# A nanobody against a Nocardia SnoaL-like protein

The starting design was a nanobody that sat against a SnoaL-like domain-containing protein from Nocardia, making contact through its CDR loops and part of its framework.

Target sequence: MWDGDLALAEQIMAPEFTLRYAQPGADLYDDIHDPATFAAAIDKFRTERPGLRFSTQGQPVVEMTAARTGIVARPYGARVVDATGAVVRDISGTDILRFEDGRIVEVWSVSGGLAGRSFYA

Starting nanobody: QVQLQESGGGLVQAGGSLRLSCAASGSISSINAYGWYRQAPGKEREFVAAIYGRGITQYADSVKGRFTISRDNAKNTVYLQMNSLKPEDTAVYYCAVALDPFNFVDYWGQGTQVTVSS

Backbone model:
Amino acid sequence: MWDGDLALAEQIMAPEFTLRYAQPGADLYDDIHDPATFAAAIDKFRTERPGLRFSTQGQPVVEMTAARTGIVARPYGARVVDATGAVVRDISGTDILRFEDGRIVEVWSVSGGLAGRSFYA
Amino acid sequence: QVQLQESGGGLVQAGGSLRLSCAASGSISSINAYGWYRQAPGKEREFVAAIYGRGITQYADSVKGRFTISRDNAKNTVYLQMNSLKPEDTAVYYCAVALDPFNFVDYWGQGTQVTVSS
């Protein structure tokens, strides 16, 4: 999703959803509730930072019920490489995604902000 | 387009103090967070301190209790007060600005040298 196709984000997100970002200073994202607005913000963010790459880390924790409703916790990494190829940021975080009927209705997200570090540091 | 200019670096004896400043200029709508990072020769750039728009601060463990970050929003300036300096604090110190709540650094300063002699 974070490195993925914007059209995929619109397919897997609910028409209205809640973002709960706990990174320091991330409260400005509290007003994003729809896939198009979220995808546009992510696209702008990625386009402005071409050296930024996201990856999955570790095993997810999955608790699903019938009808594709449940919760997935997904550890992730984010790495920024500068123009010389040097890694200038390498941080980890965790997203918790709540699904209803196969679509994401809520995201809980945390990382260390500017002080963040990798799970594997 | 934002430019960052650090000042206040130099040579100081162990146990001494320095105050770094970083002024942001250019096309600024708002700044979500300021950070200070440092890089010693042969090492990776490391986090030192951060201050966010709500006044929340973070510090690396190695500088807690000795360094204080502050900001002046009217001047788009961040400060780093460095007390009880140790030779291990010797590095080039970089100012950083994040415009976005995800707190990825959008702009870096050119750096200012801090040298702490024993």
């Amino acid at each position: 999703m974070w490195d993925g196709d914007l059209a995929l984000a619109e397919q897997i997100m609910a028409p209205e959803f809640t973002l709960r970002y706990a990174q320091p200073g991330a409260d400005l994202y509290d007003d994003i509730h729809d896939p198009a607005t979220f995808a546009a913000a992510i696209d702008k963010f990625r386009t402005e930072r071409p050296g930024l790459r996201f990856s999955t880390q570790g095993q997810p924790v999955v608790e699903m019920t019938a009808a594709r409703t449940g919760i997935v916790a997904r550890p992730y990494g984010a790495r920024v490489v500068d123009a010389t190829g040097a890694v200038v940021r390498d941080i980890s975080g965790t997203d918790i995604l709540r699904f209803e009927d196969g679509r994401i209705v809520e995201v809980w997200s945390v990382s260390g902000g500017l002080a963040g570090r990798s799970f594997y540091a | 387009q934002v430019q960052l200019q650090e000042s206040g670096g130099g040579l100081v004896q162990a146990g001494g103090s320095l105050r770094l400043s970083c002024a942001a200029s250019g096309s600024i709508s708002s700044i979500n967070a300021y950070g200070w990072y440092r890089q010693a020769p042969g090492k990776e750039r490391e986090f030192v301190a951060a201050i966010y728009g709500r006044g929340i601060t973070q510090y690396a463990d190695s500088v807690k209790g000795r360094f204080t970050i502050s900001r002046d929003n009217a001047k788009n300036t961040v400060y780093l007060q460095m007390n009880s300096l140790k030779p291990e604090d010797t590095a080039v110190y970089y100012c950083a600005v994040a415009l976005d709540p995800f707190n990825f650094v959008d702009y870096w300063g050119q750096g200012t040298q801090v040298t702490v002699s024993s």

Numbering runs sequentially along each chain, without an antibody scheme. All structures and outcomes here are model predictions, and real binding may differ.

In CDR3, the binder's P101 and F102 lay against target Y29, while its F104 reached a hydrophobic patch of target F45, L52, A78, V80 and I91. Binder Y37, F47, A50 and Y52 gathered around target L114. Salt bridges joined binder R54 to target D27 and binder D106 to target R49. Each variant was made from, and compared with, the best design up to that point, called the working design.

## Y52→F + F104→W

This variant underperformed the starting design in silico, and the model could not place it reliably. In CDR2, Y52 had hydrogen bonded to the backbone of target L114, which phenylalanine's side chain cannot do. Tryptophan may also have been too bulky for the patch under CDR3's F104. Either swap could have been responsible.

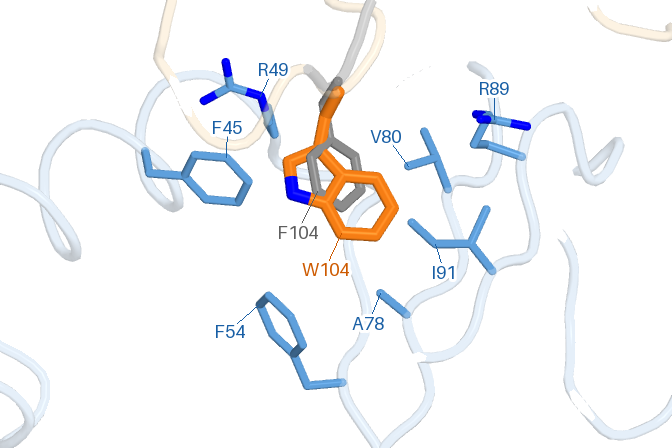
F104→W near target F45, A78 and I91, with the old side chain gray, the new one orange and target residues blue. Only one of the repeated predictions is pictured each time, with dashes for its possible hydrogen bonds; the discussion ignores those that don't recur across predictions.

## Y52→W + P101→I

The pair was predicted to weaken binding and gave no dependable pose. Binder Y52 had rested on target P24, G25 and L114, and P101 on target A26, L28 and Y29. A larger ring or the loss of proline's backbone restraint could have disturbed that fit.

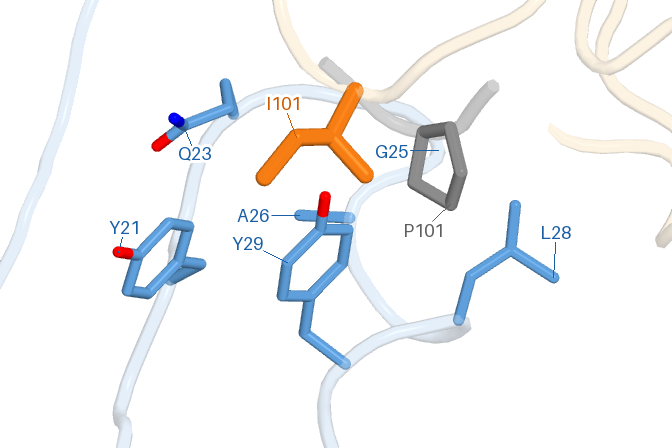
P101→I beside target A26, L28 and Y29.

## D106→L

This CDR3 swap was predicted to be beneficial and entered the working design. Leucine gave up the salt bridge to target R49 and lay against target R89, whose long side chain offers nonpolar surface. Binder N103 gained a backbone hydrogen bond to that arginine, and F104 reached target F54. These gains apparently outweighed the lost bridge and lost hydrogen bonds from binder N32 and Q58.

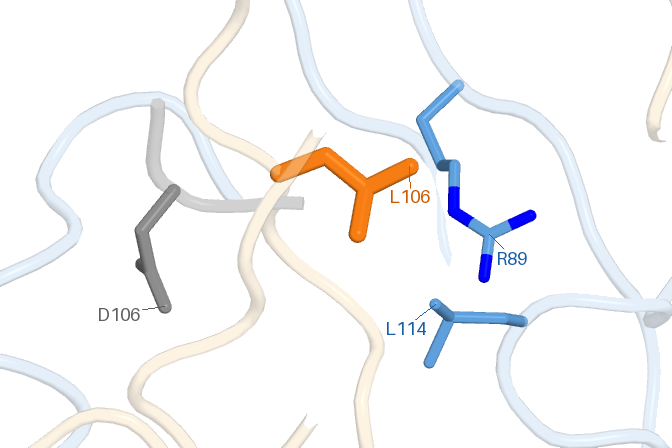
D106→L near target R89 and L114, with the old binder laid onto the new pose.

## A50→G + A98→I

The variant was predicted to bind far worse, with no trustworthy pose. Binder A50 in CDR2 had touched target L114, and A98 in CDR3 had only grazed it. Glycine removed a supporting methyl group while isoleucine added bulk, and either may have spoiled the leucine's seat.

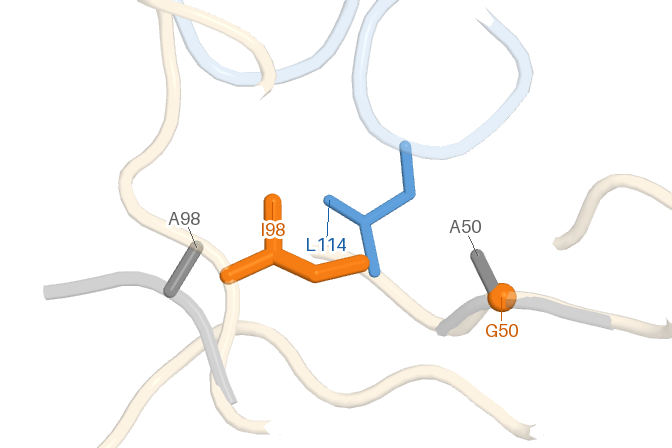
A50→G + A98→I around target L114, with the variant laid onto the earlier design's pose.

## P101→S + F102→R

Together these CDR3 swaps were predicted to be neutral, and neither was kept. Serine retained proline's contact with target Y29 and added target Y21. Arginine traded phenylalanine's packing on those tyrosines for a salt bridge to target D95, so gains and losses may have cancelled.

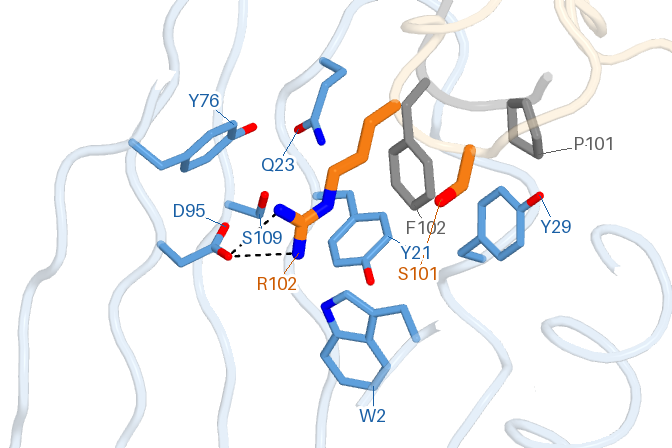
P101→S + F102→R near target Y21, Y29 and D95.

## G53→N + F102→R

This combination outperformed the working design in silico and replaced it. Here R102 kept the packing on target Y21 and Y29 and added a hydrogen bond to Y21, a role suited to arginine's long stem and polar tip. CDR2 position 53 made no steady contact before or after, though binder N32 regained its bond to the backbone of target G25. Neither swap could be credited alone.

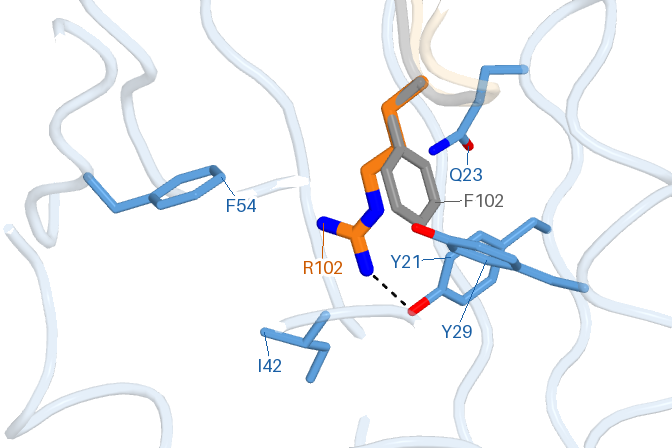
F102→R beside target Y21 and Y29.

## N53→G + F104→L

These swaps were predicted to destabilize the complex. Binder L104 still touched target F54, A78 and I91, but lost phenylalanine's contacts with target L52 and Y76. Binder G53 merely brushed target L28. Thinner packing is a possible cause, although the return to glycine may also have mattered.

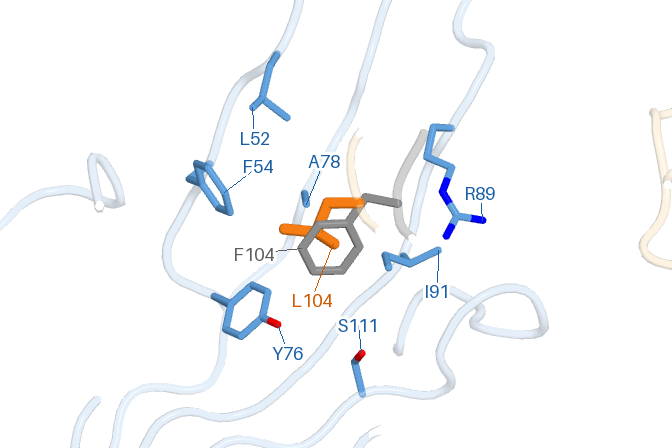
F104→L among target L52, F54, Y76, A78 and I91.

## N32→D + Y52→D

The prediction was strongly deleterious, and no convincing pose emerged. Binder N32 in CDR1 had bonded to the backbone of target G25, while Y52 had covered target P24, G25 and L114. Aspartates would remove a ring and hydrogen bond donors, and put negative charge against uncharged loops.

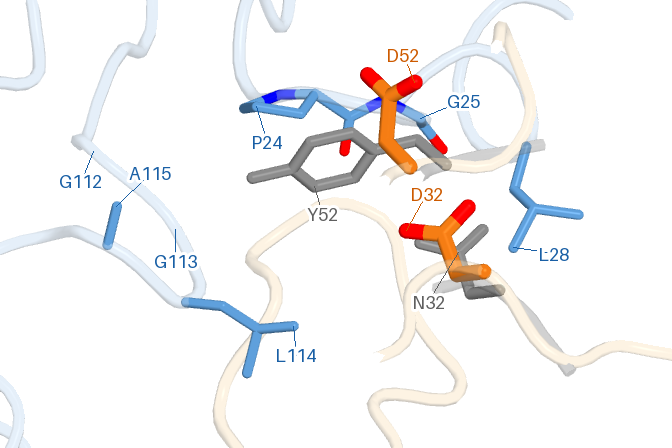
N32→D + Y52→D near target P24, G25 and L114.

## D100→N + F104→I

The pair was predicted to strengthen binding greatly and was carried forward. Binder N100 stayed on target F45 without the salt bridge that aspartate had formed with target R49. Binder I104 touched only target F54 and A78, a smaller footprint than phenylalanine's.

The pose also shifted. Binder Q1 gained a hydrogen bond to target E48, N32 switched its bond to target Y29, and Y52 left target L114. Since both swapped residues lost contacts, the benefit may have come from this reseating.

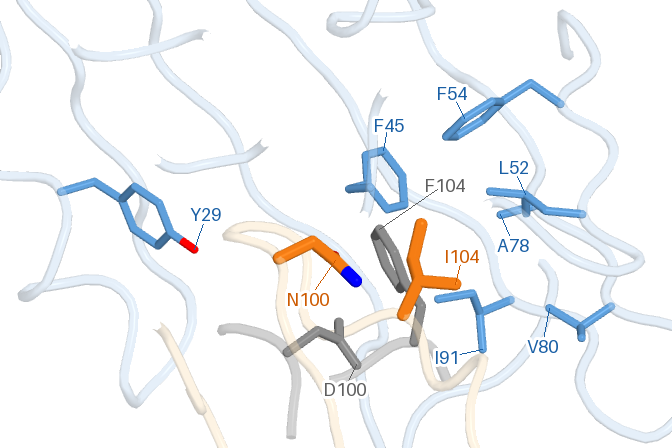
D100→N + F104→I near target F45, F54 and A78.

## N103→I

On its own, this CDR3 swap was predicted to be severely deleterious, leaving the pose uncertain. Asparagine had bonded to the backbone of target P24 while touching target L114. Isoleucine's branched, nonpolar side chain cannot supply that bond, which probably helped anchor the loop.

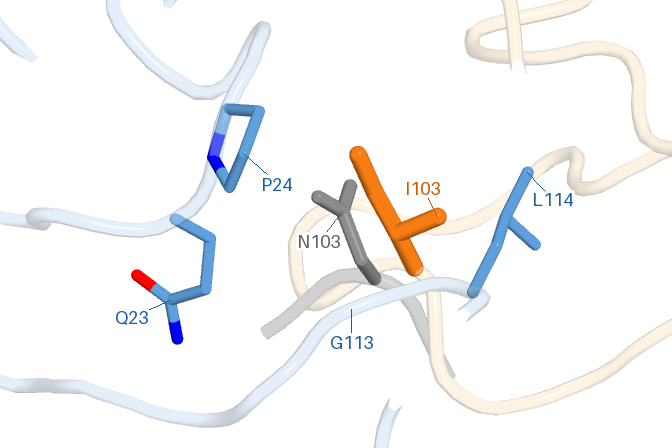
N103→I near target P24 and L114.

## S27→R + R54→K

This variant was predicted to bind worse. In CDR2, lysine preserved arginine's salt bridge to target D27, and in CDR1 the new arginine, like serine, hardly touched target K44. Those contacts explain little, though the binder also lost the hydrogen bonds from Q1 to target E48 and from N32 to target Y29.

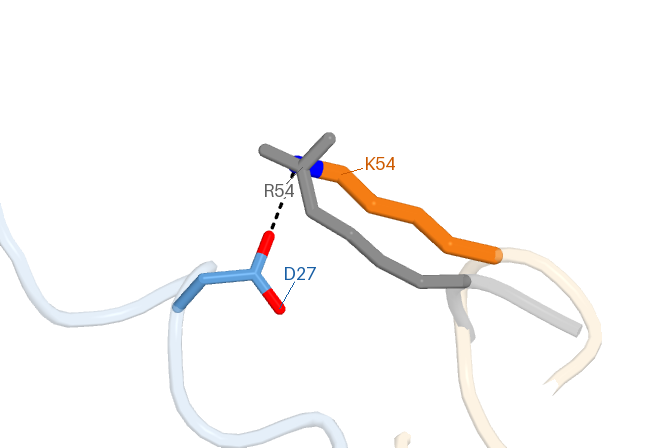
R54→K beside target D27.

## R54→G + L99→F

In silico, the variant performed about as well as the working design, which stayed unchanged. Glycine lost the salt bridge to target D27. In CDR3, F99 settled on target K44 and F45, whereas leucine had only skimmed target Y29. The new packing may have offset the missing bridge.

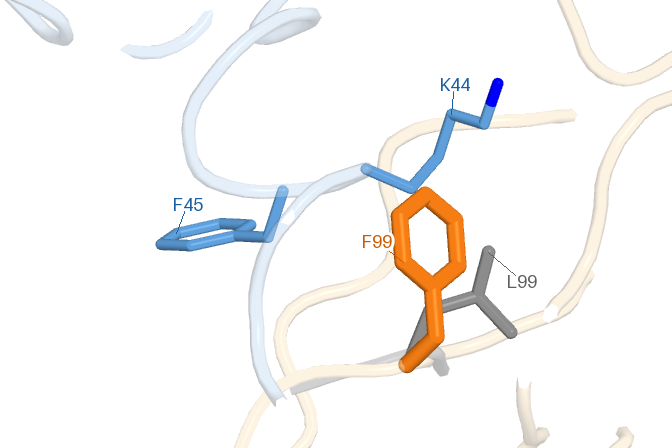
L99→F beside target K44 and F45.

## G35→F

This CDR1 swap was predicted to destabilize the complex severely, and the model found no reliable placement. Glycine had sat at the edge of contact with target L114. A phenyl ring probably crowded that leucine or the binder's own neighbouring residues.

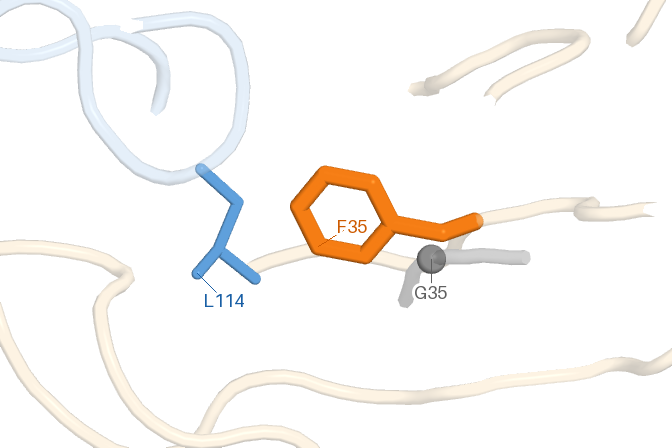
G35→F near target L114.

## I31→L + N100→D

Predicted binding was much weaker with this pair. CDR1 position 31 lost its faint contact with target L28. Binder D100 stayed on target F45 but did not recover its salt bridge. The pose shifted, returning binder Y52 to target L114 and breaking the bonds to target E48 and Y29. This suggested that neutral N100 supported the newer seating, although I31→L may have contributed.

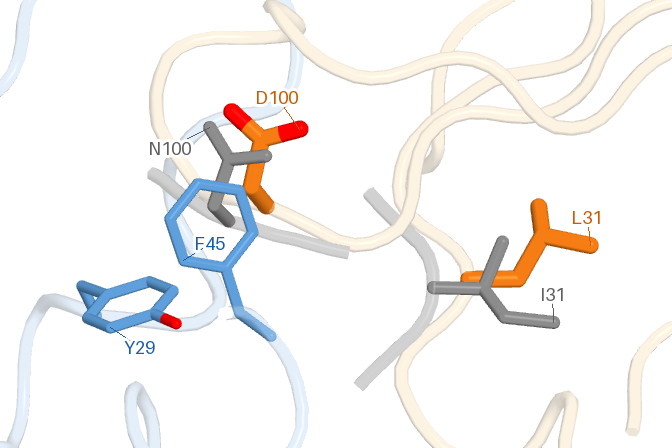
I31→L + N100→D, with target Y29 and F45.

## G35→S + P101→F

The variant underperformed by a wide margin in silico, and its pose was unresolved. Binder P101 had fitted against target Y21, Y29 and I42, where phenylalanine may have been too large. Serine also added a side chain close to target L114, so the cause remained ambiguous.

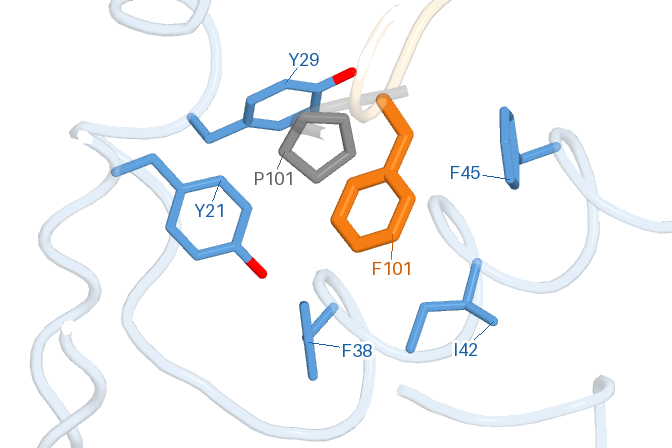
P101→F among target Y21, Y29 and I42.

## L106→D

Restoring aspartate was predicted to weaken binding. In the working design, binder L106 now nestled among target F45, R49, P50, L52 and V80. Aspartate made only marginal contact with target F45 and L52 and formed no salt bridge, consistent with this site preferring a nonpolar side chain.

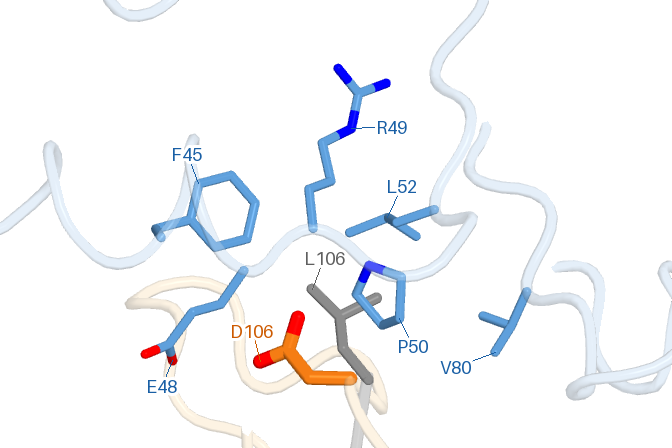
L106→D near target F45, R49, L52 and V80.

## Y52→F

Removing the hydroxyl was predicted to be deleterious. Both rings rested on target P24, and tyrosine made no hydrogen bond to the target in this pose, so the direct contacts did not explain the result. The effect may have been indirect, as binder N32 lost its bond to target Y29 and P101 left target I42.

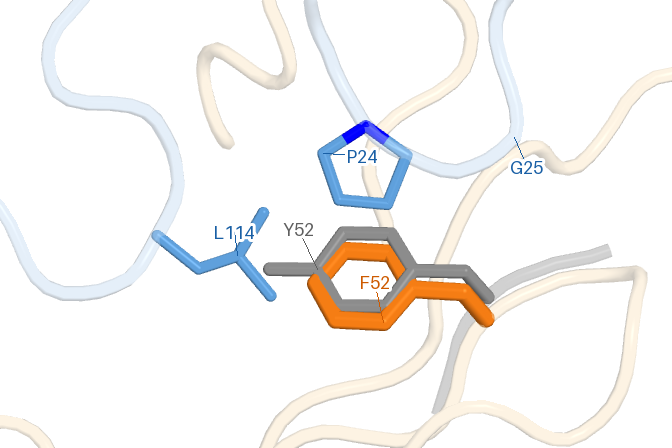
Y52→F near target P24, G25 and L114.

## I104→V + Y107→L

These CDR3 swaps were predicted to bind far worse, and no credible pose was found. Valine shortened the side chain touching target F54 and A78, while leucine removed the group that had hydrogen bonded to target E48. Either loss could have loosened the loop.

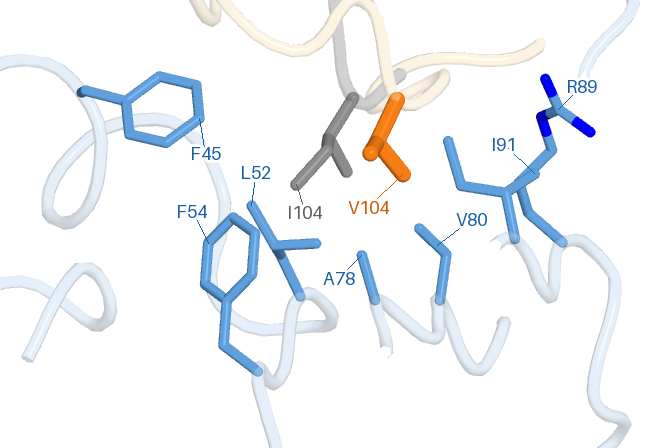
I104→V near target F54 and A78.

## N103→M + V105→L

This CDR3 pair was predicted to weaken binding sharply. Methionine lay on target G25, G113 and L114 but lacked asparagine's bond to the backbone of target P24. Position 105 moved from target L114 to target F45, R49 and L52. The extra packing apparently did not compensate, and the missing bond was a feature shared with N103→I.

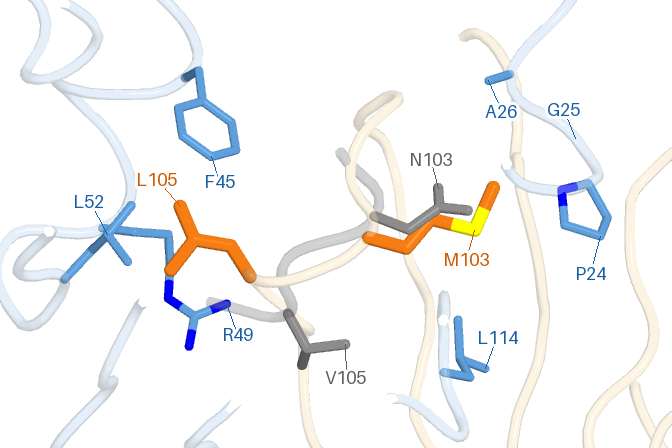
N103→M + V105→L near target P24, F45, L52 and L114.

## The final design

The best design overall carried G53→N + D100→N + F102→R + F104→I + D106→L. It was predicted to bind far better than the start, with moderate confidence in the interface.

Final nanobody: QVQLQESGGGLVQAGGSLRLSCAASGSISSINAYGWYRQAPGKEREFVAAIYNRGITQYADSVKGRFTISRDNAKNTVYLQMNSLKPEDTAVYYCAVALNPRNIVLYWGQGTQVTVSS

In its final pose, binder R102 formed a salt bridge with target D95 and hydrogen bonds to target G4 and S111. Binder N53 now bonded to the backbone of target G25.

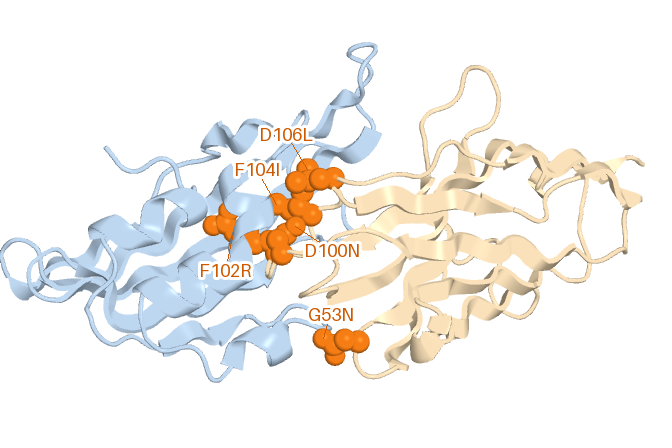
The final complex, with the target pale blue, the binder pale orange and side chains that differ from the start as orange spheres.

## What this target wants from a binder

The predictions favored a CDR3 that combined nonpolar packing with well-placed polar groups. The clearest single-swap evidence supported leucine at binder position 106, against target F45, L52 and V80, and asparagine at 103, bonded to the backbone of target P24. Tyrosine was preferred to phenylalanine at binder position 52.

Paired swaps gave less certain support for neutral N100 on target F45, R102 reaching target D95, I104 on target F54 and A78, and Y107 bonded to target E48. Compact P101 appeared to suit target Y21, Y29 and I42. Around target L114, the favored arrangement kept binder Y37, F47 and A50, with glycine leaving room at 35.

The predictions argued against bulk at binder position 35, nonpolar replacements at 103 and aspartate at 106. They also cautioned against judging by salt bridges alone, since the binder twice gave one up in a variant predicted to bind better.